Engineer: How does a small β-strand binder hold a site that mixes exposed strand backbone, greasy side chains and scattered charges? The target is a bacterial class I SAM-dependent methyltransferase.

Target: MKTLRLGRTFDMVLIHDAIMYMTSQDDLRQAIETAFAHCKPGGAALFMPDVIRETFVSLTAHGGHDSTGGDGRAIRYIEWTFDPKPGDTTYTVDFAYLLREKNGPVRVVHDTHVFGIFLRETWLRLLREAGFEPRAVADPWGREVFVCKKDHQRRAQL

Starting binder: RRYRFELNLELDAFDLRLTLTIDEDDGTVELEVTASNGPAQVLPVEDGDGHPLIILIDLVRRD

Co-folded model of the target and the binder:
């Protein structure tokens, strides 16, 4: 996404969970610049990070379900969100799954993801530097959404 | 878990209502766009694994 160029512009550009993979400020800047390059003058962009530094909360979630066919298959999982180094631009999500097979033992699978996280101030600065007019809006769950406008008279900045 | 987020935007001569339905379990986003002056065309651009990297939206302008 940092280097994508389609050779045209659009009325609106939206980036949702893919933005979480930008783990450095330079990566985030490049992704924002990609969105700007595809946005028409007078258009909008929407950025929906799952979390920013100001809203980050360590949490443990769990879930799972059973097979509806009664075959004894089931899954249970834990999702553990934490930040081992609060001063950097990353946080960690550990997934642990319990997989029950019919007539078999439970098998454990683990997976770890590292995602990017930035201050609201960093988001707003990078958005403005790219040429957007940003504002932060809270969704119903308290997540920050960055709503950006591109001036009608603006052209792509190089 | 699924949740909805509604956002209203004014773009040029269009009043837009965006309704996003997000599935927390697999991260899928369903986007519905209602525009005052015509329909919207939605173009998701995906990675090699089929996950959307960026969603591009054009408004269909009718005179």
């Amino acid at each position: 996404m940092k280097t994508l160029r389609l050779g045209r512009t659009f009325d609106m550009v939206l980036i949702h969970d893919a933005i979480m993979y930008m783990t450095s400020q330079d990566d985030l800047r490049q992704a924002i610049e990609t969105a700007f390059a595809h946005c028409k003058p007078g258009g909008a962009a929407l950025f929906m990070p799952d979390v920013i530094r100001e809203t980050f909360v360590s949490l443990t979630a769990h879930g799972g379900h059973d097979s509806t066919g009664g075959d004894g298959r089931a899954i249970r999982y834990i999702e553990w969100t934490f930040d081992p180094k609060p001063g950097d631009t990353t946080y960690t999500v550990d997934f642990a799954y319990l997989l029950r097979e019919k007539n078999g033992p439970v098998r454990v699978v683990h997976d770890t993801h590292v995602f990017g996280i930035f201050l609201r101030e960093t988001w707003l600065r990078l958005l403005r530097e790219a040429g957007f007019e940003p504002r932060a809006v809270a969704d119903p769950w308290g997540r920050e959404v960055f709503v950006c406008k591109k001036d009608h008279q603006r052209r792509a900045q190089l | 878990r699924r949740y909805r987020f509604e956002l209203n935007l004014e773009l040029d001569a269009f009043d837009l209502r965006l309704t996003l339905t997000i599935d927390e379990d697999d991260g899928t986003v369903e986007l519905e766009v209602t525009a005052s002056n015509g329909p919207a065309q939605v173009l998701p651009v995906e990675d090699g694994d089929g996950h959307p990297l960026i969603i591009l939206i054009d408004l269909v302008r009718r005179d």

Analyst: All structures and binding outcomes here are computational predictions, not experimental measurements. Binder strand 5 pairs with the target's backbone at D11, M12 and L14, while strands 1 and 2 cover hydrophobic residues nearby.

Engineer: Take the binder with F to Y at position 5, I to V at 57 and D to E at 58.

Analyst: By the score, it ties the start, which remains the running best. Y5 adds hydrogen bonds to target D139 and R143, and V57 preserves the strand pairing, but E58 loses the salt bridge to target K40.

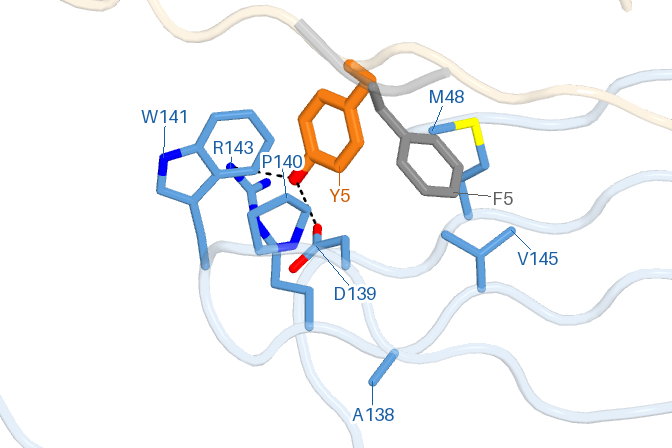
F to Y at position 5 near target D139 and R143, with the old side chain gray, the new orange and target residues blue. These views use one predicted model apiece and draw its polar contacts as dashes; some don't hold up in repeat predictions, and the text doesn't count them.

Engineer: What about F to E at position 5, L to M at 20, E to K at 24 and L to V at 59?

Analyst: Another tie. E5 bridges to target R143 as position 24 lets go of it, but sits near the like-charged target D139. M20 reaches beyond target M48 to L14 and H16. Gains and losses may cancel.

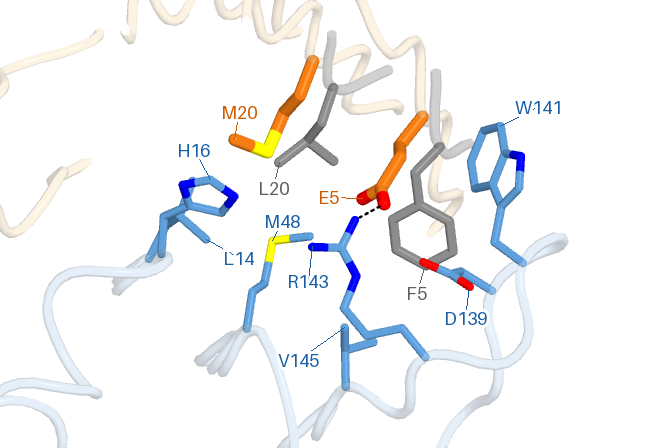
F to E at position 5 and L to M at 20, with target M48, D139 and R143.

Engineer: Y to E at position 3, L to V at 56 and I to V at 57?

Analyst: Superior by the score, so this becomes the running best. E3 still touches target W141, and V56 keeps target F10 but loses V13. Valine favors strands, which may help, though no substitution is isolated.

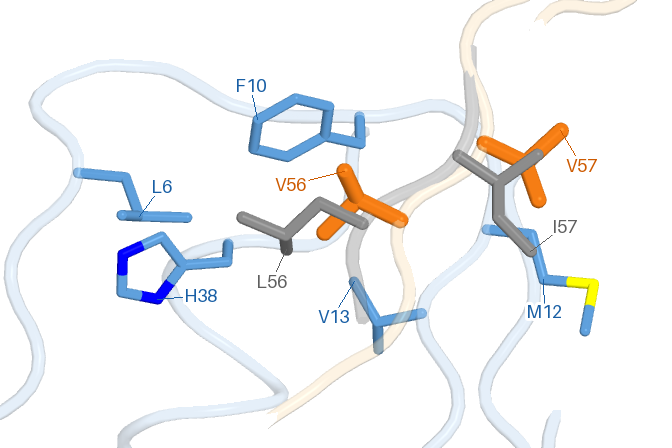
L to V at position 56 and I to V at 57, with target F10, M12 and V13.

Engineer: L to T at position 7 with L to F at 9?

Analyst: The mutant is far inferior by the score. T7 loses leucine's faint contacts, F9 moves from target V147 to M12 and A44, and backbone hydrogen bonds to target K149 and H16 vanish. Strand 1 may sit less well.

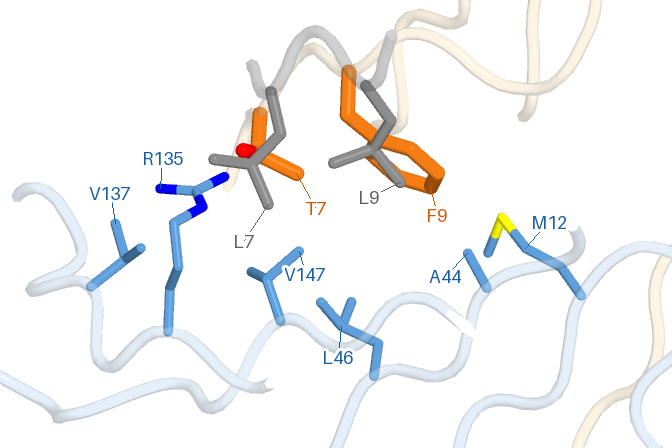
L to T at position 7 and L to F at 9, with target M12, A44 and V147.

Engineer: E to R at position 3, V to I at 42 and V to F at 56?

Analyst: Inferior by the score. R3 stays on target W141, and position 42 remains off the interface. F56 spreads from target F10 to L4, L6, V13 and H38, but binder L18 and V45 lose contacts, perhaps offsetting that gain.

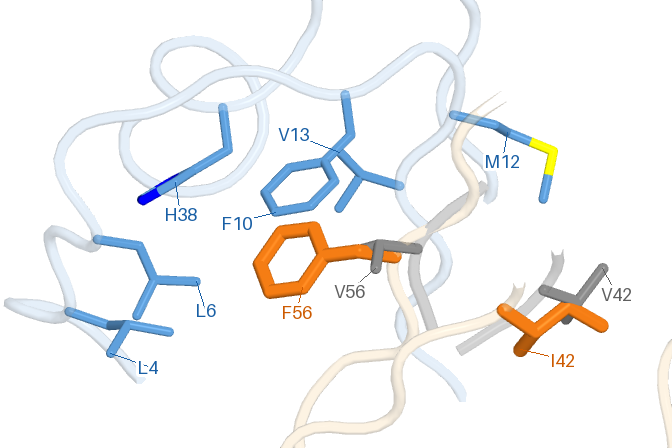
V to F at position 56 and V to I at 42, with target L6, F10 and H38.

Engineer: E to D at position 24, V to A at 33 and R to P at 61?

Analyst: The score is essentially unchanged. D24 gains a salt bridge to target R143, while A33 and P61 make no lasting contact.

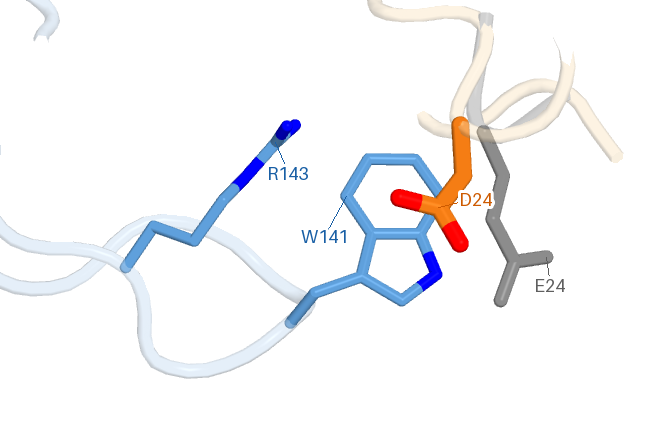
E to D at position 24, with target W141 and R143.

Engineer: F to L at position 14, E to I at 24, L to S at 31 and L to F at 59?

Analyst: Far inferior by the score, and the model cannot place the binder reliably. L31 lay against target L14, which a small polar serine would cover poorly, but any of the four could be responsible.

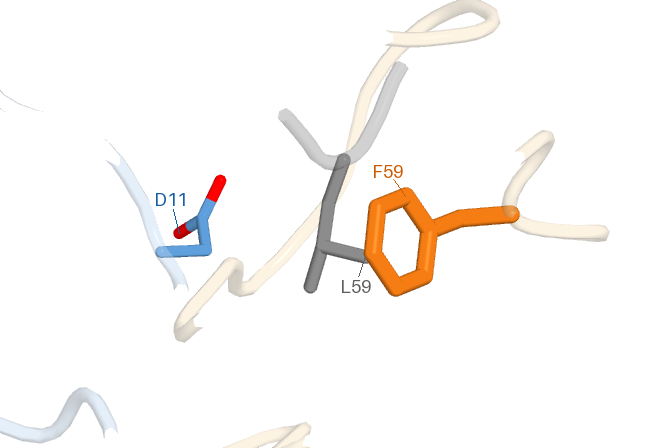
L to F at position 59 near target D11, with the mutant overlaid on the earlier pose.

Engineer: D to H at position 12, I to M at 55, V to I at 56 and D to E at 58?

Analyst: This mutant is inferior by the score. H12 removes a like-charge pairing with target D151, and strand 5 keeps its partners, but binder L11 and L16 lose target K149 and M12. The cause is unclear.

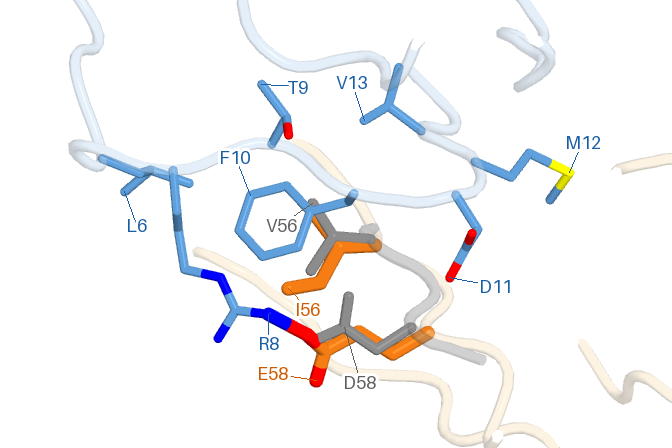
V to I at position 56 and D to E at 58, with target R8 and F10.

Engineer: F to Y at position 5 with F to L at 14?

Analyst: By the score, far inferior. Y5 hydrogen-bonds to target R143, while position 14 stops grazing target D11 and G42, and binder E3, L9 and L11 lose contacts. Y5 appeared in a tie earlier, so suspicion falls on losing F14, which may shape its loop.

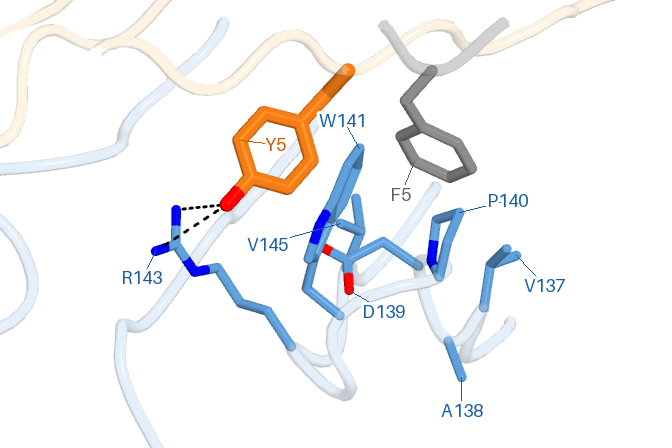
F to Y at position 5, with target D139, W141 and R143.

Engineer: E to R at position 3 and D to R at 26?

Analyst: Superior by the score, and both carry forward. R3 touches target W141 as glutamate did, and position 26 still has no steady partner. Arginine can stack on tryptophan, but the contacts leave this gain unexplained.

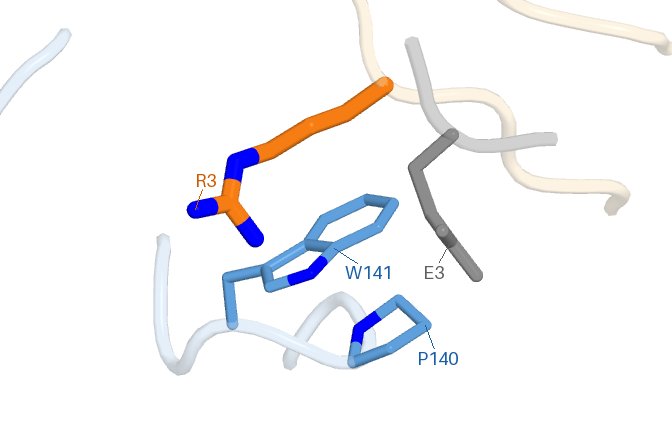
E to R at position 3, with target P140 and W141.

Engineer: D to E at position 12 and I to A at 54?

Analyst: The running best changes again, as this pair is superior by the score. The longer E12 hydrogen-bonds to target H152, though near the acidic D151. A54 gives up most of isoleucine's contact with target L4, V13 and I15, so bulk there seems dispensable.

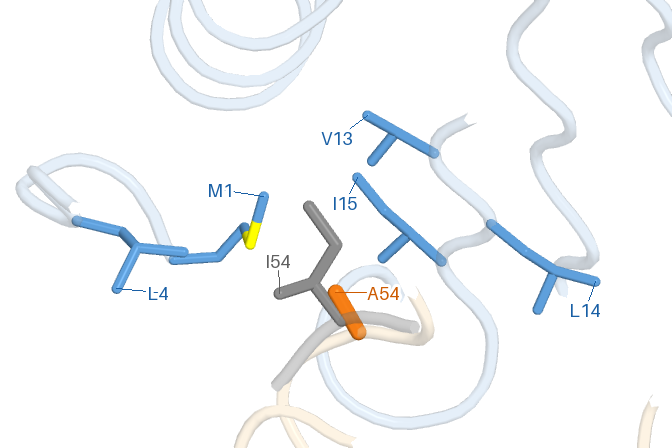
I to A at position 54, with target L4, V13 and I15.

Engineer: F to Y at position 5, E to D at 24, D to E at 58 and L to I at 59?

Analyst: Superior by the score, and all four are kept. Y5 adds target W141 to D139 and P140, D24 bridges to target R143, and binder D25 gains a hydrogen bond to target Y77. E58 holds target R8, losing K40 but avoiding the like-charged D11, while I59 retains its backbone bond to D11. The credit cannot be divided.

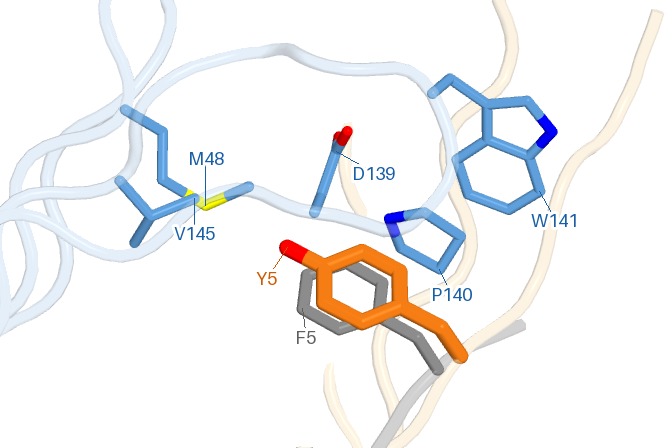
F to Y at position 5, with target D139, P140 and W141.

Engineer: L to F at position 11, F to L at 14, D to A at 25 and L to I at 31?

Analyst: That is far inferior by the score. F11 leaves target G43 and K149 for M12, L46 and V147, binder E10 loses its backbone bond to K149, and A25 cannot hydrogen-bond to target Y77. Every mutant lacking F14 has fared badly, though always with other substitutions.

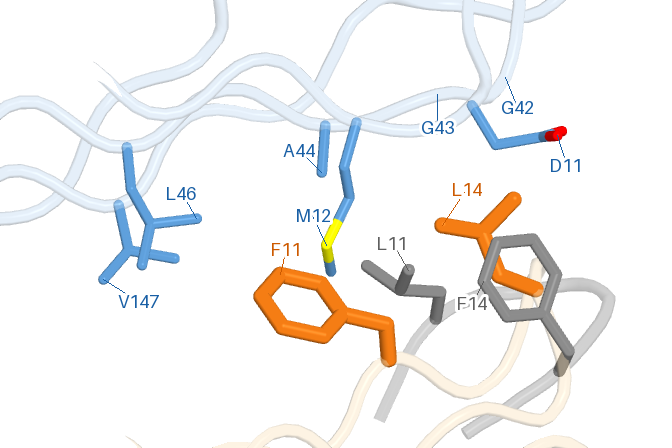
L to F at position 11 and F to L at 14, with target G43, A44 and V147 and the old binder overlaid on the new pose.

Engineer: L to V at position 11 and V to L at 29?

Analyst: The score rates it far inferior. V11 only brushes target G43 and A44 and misses K149, probably lacking leucine's reach. L29 keeps target H16 but loses M48.

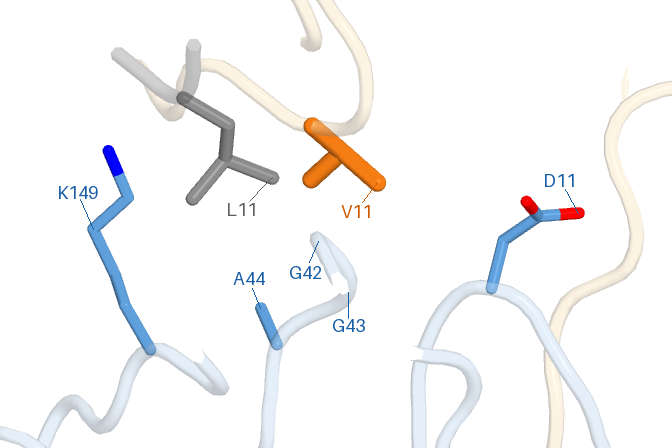
L to V at position 11, with target G43, A44 and K149.

Engineer: Y to K at position 5 and P to Y at 52?

Analyst: Far inferior by the score. K5 loses target D139 despite their opposite charges, and binder L9 and E10 lose target V147 and K149. Y52 hardly touches the target, but removing proline could disturb the loop.

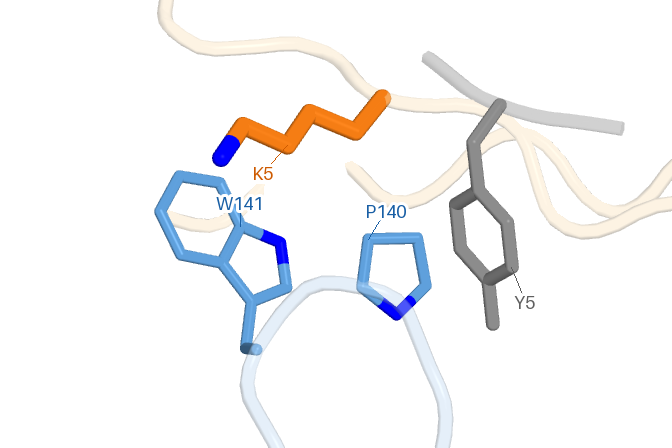
Y to K at position 5, with target P140 and W141 and the old binder overlaid on the new pose.

Engineer: V to L at position 29 with V to F at 56?

Analyst: It is level with the running best, which stands. L29 adds target L14, and F56 again reaches target L4 and L6 as binder V45 loses them. With L29 tolerated here, V11 looks the likelier cause of the earlier drop.

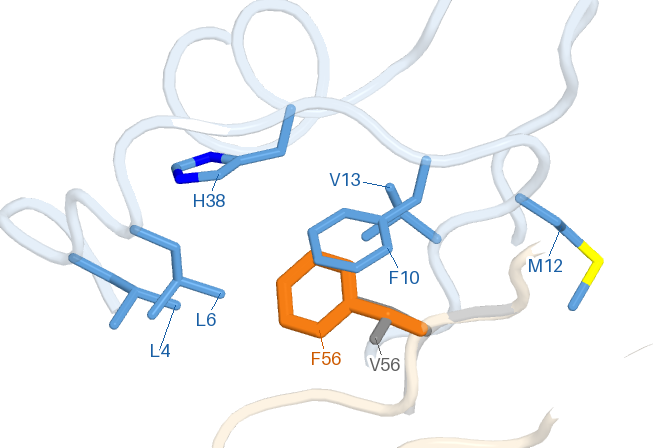
V to F at position 56, with target L4, L6 and F10.

Engineer: V to L at position 56 and E to D at 58?

Analyst: No real change by the score. L56 covers target F10 and V13 as valine did. D58 regains target K40 but approaches the like-charged D11, plausibly an even trade.

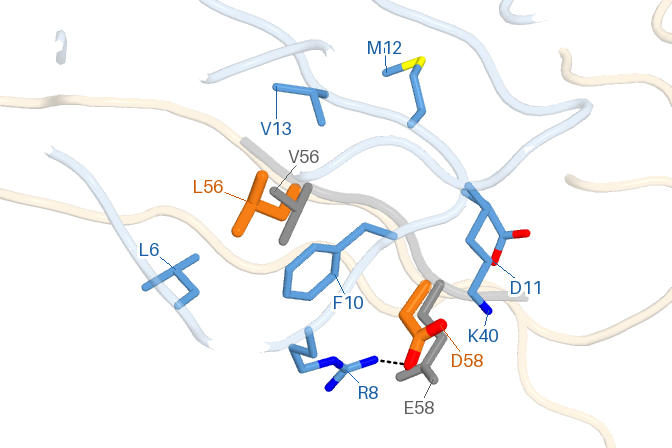
V to L at position 56 and E to D at 58, with target R8, F10, D11 and K40.

Engineer: L to Y at position 18, P to Y at 52, I to R at 59 and R to K at 61?

Analyst: By the score it is far inferior, with no dependable binding pose. L18 sat on target M12 and L46, which may not accommodate a bulky polar ring, but the other substitutions could also matter.

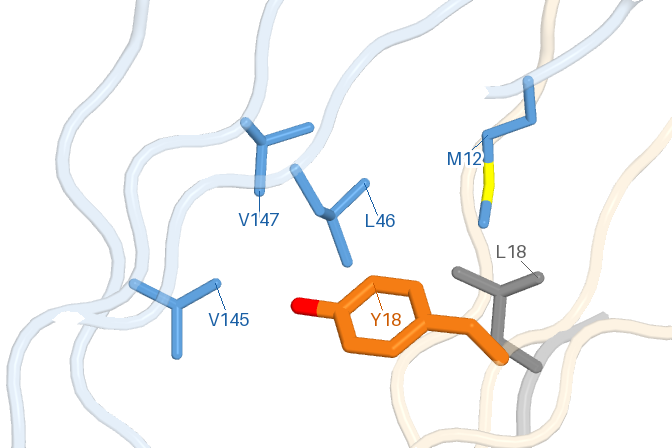
L to Y at position 18 near target M12 and L46, with the mutant overlaid on the earlier pose.

Engineer: L to F at position 7, G to R at 38 and I to V at 55?

Analyst: This mutant is far inferior by the score. F7 presses more firmly on target L46, which binder L18 loses. V55 keeps its backbone bond to target L14 but loses the packing. R38 makes no steady contact, though replacing glycine could strain its loop.

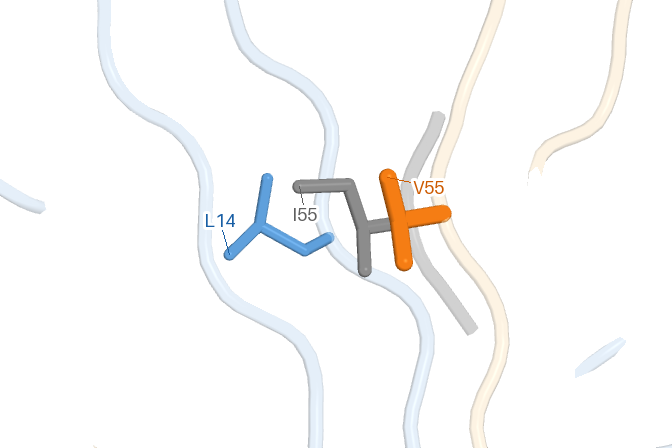
I to V at position 55, with target L14.

Engineer: Which design comes out best overall?

Analyst: The one that gained Y5, D24, E58 and I59. It is far superior to the start by the score, with a confidently predicted interface. It also carries R3, E12, R26, A54, V56 and V57.

Final binder: RRRRYELNLELEAFDLRLTLTIDDDRGTVELEVTASNGPAQVLPVEDGDGHPLAIVVEIVRRD

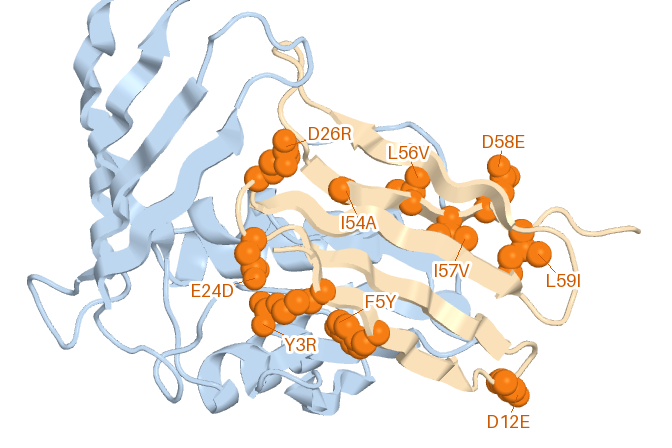
The final complex, target pale blue and binder pale orange, with side chains differing from the start as orange spheres.

Engineer: What does this target want from a binder?

Analyst: The predictions favor backbone pairing from binder I55, V57 and I59 to target L14, M12 and D11. Around it they favor aliphatic side chains: binder L9 on target V147, L11 on G43 and A44, and L18 on M12 and L46. An aromatic at position 5 suits the target loop around P140, and acids at 24 and 58 meet target R143 and R8. Position 54 can be small, and extra bulk at 56 brings no clear gain.

They favor avoiding resizing L11, replacing F14 or P52, and putting rings at 7, 9 or 18, although each warning rests on mutants with several substitutions.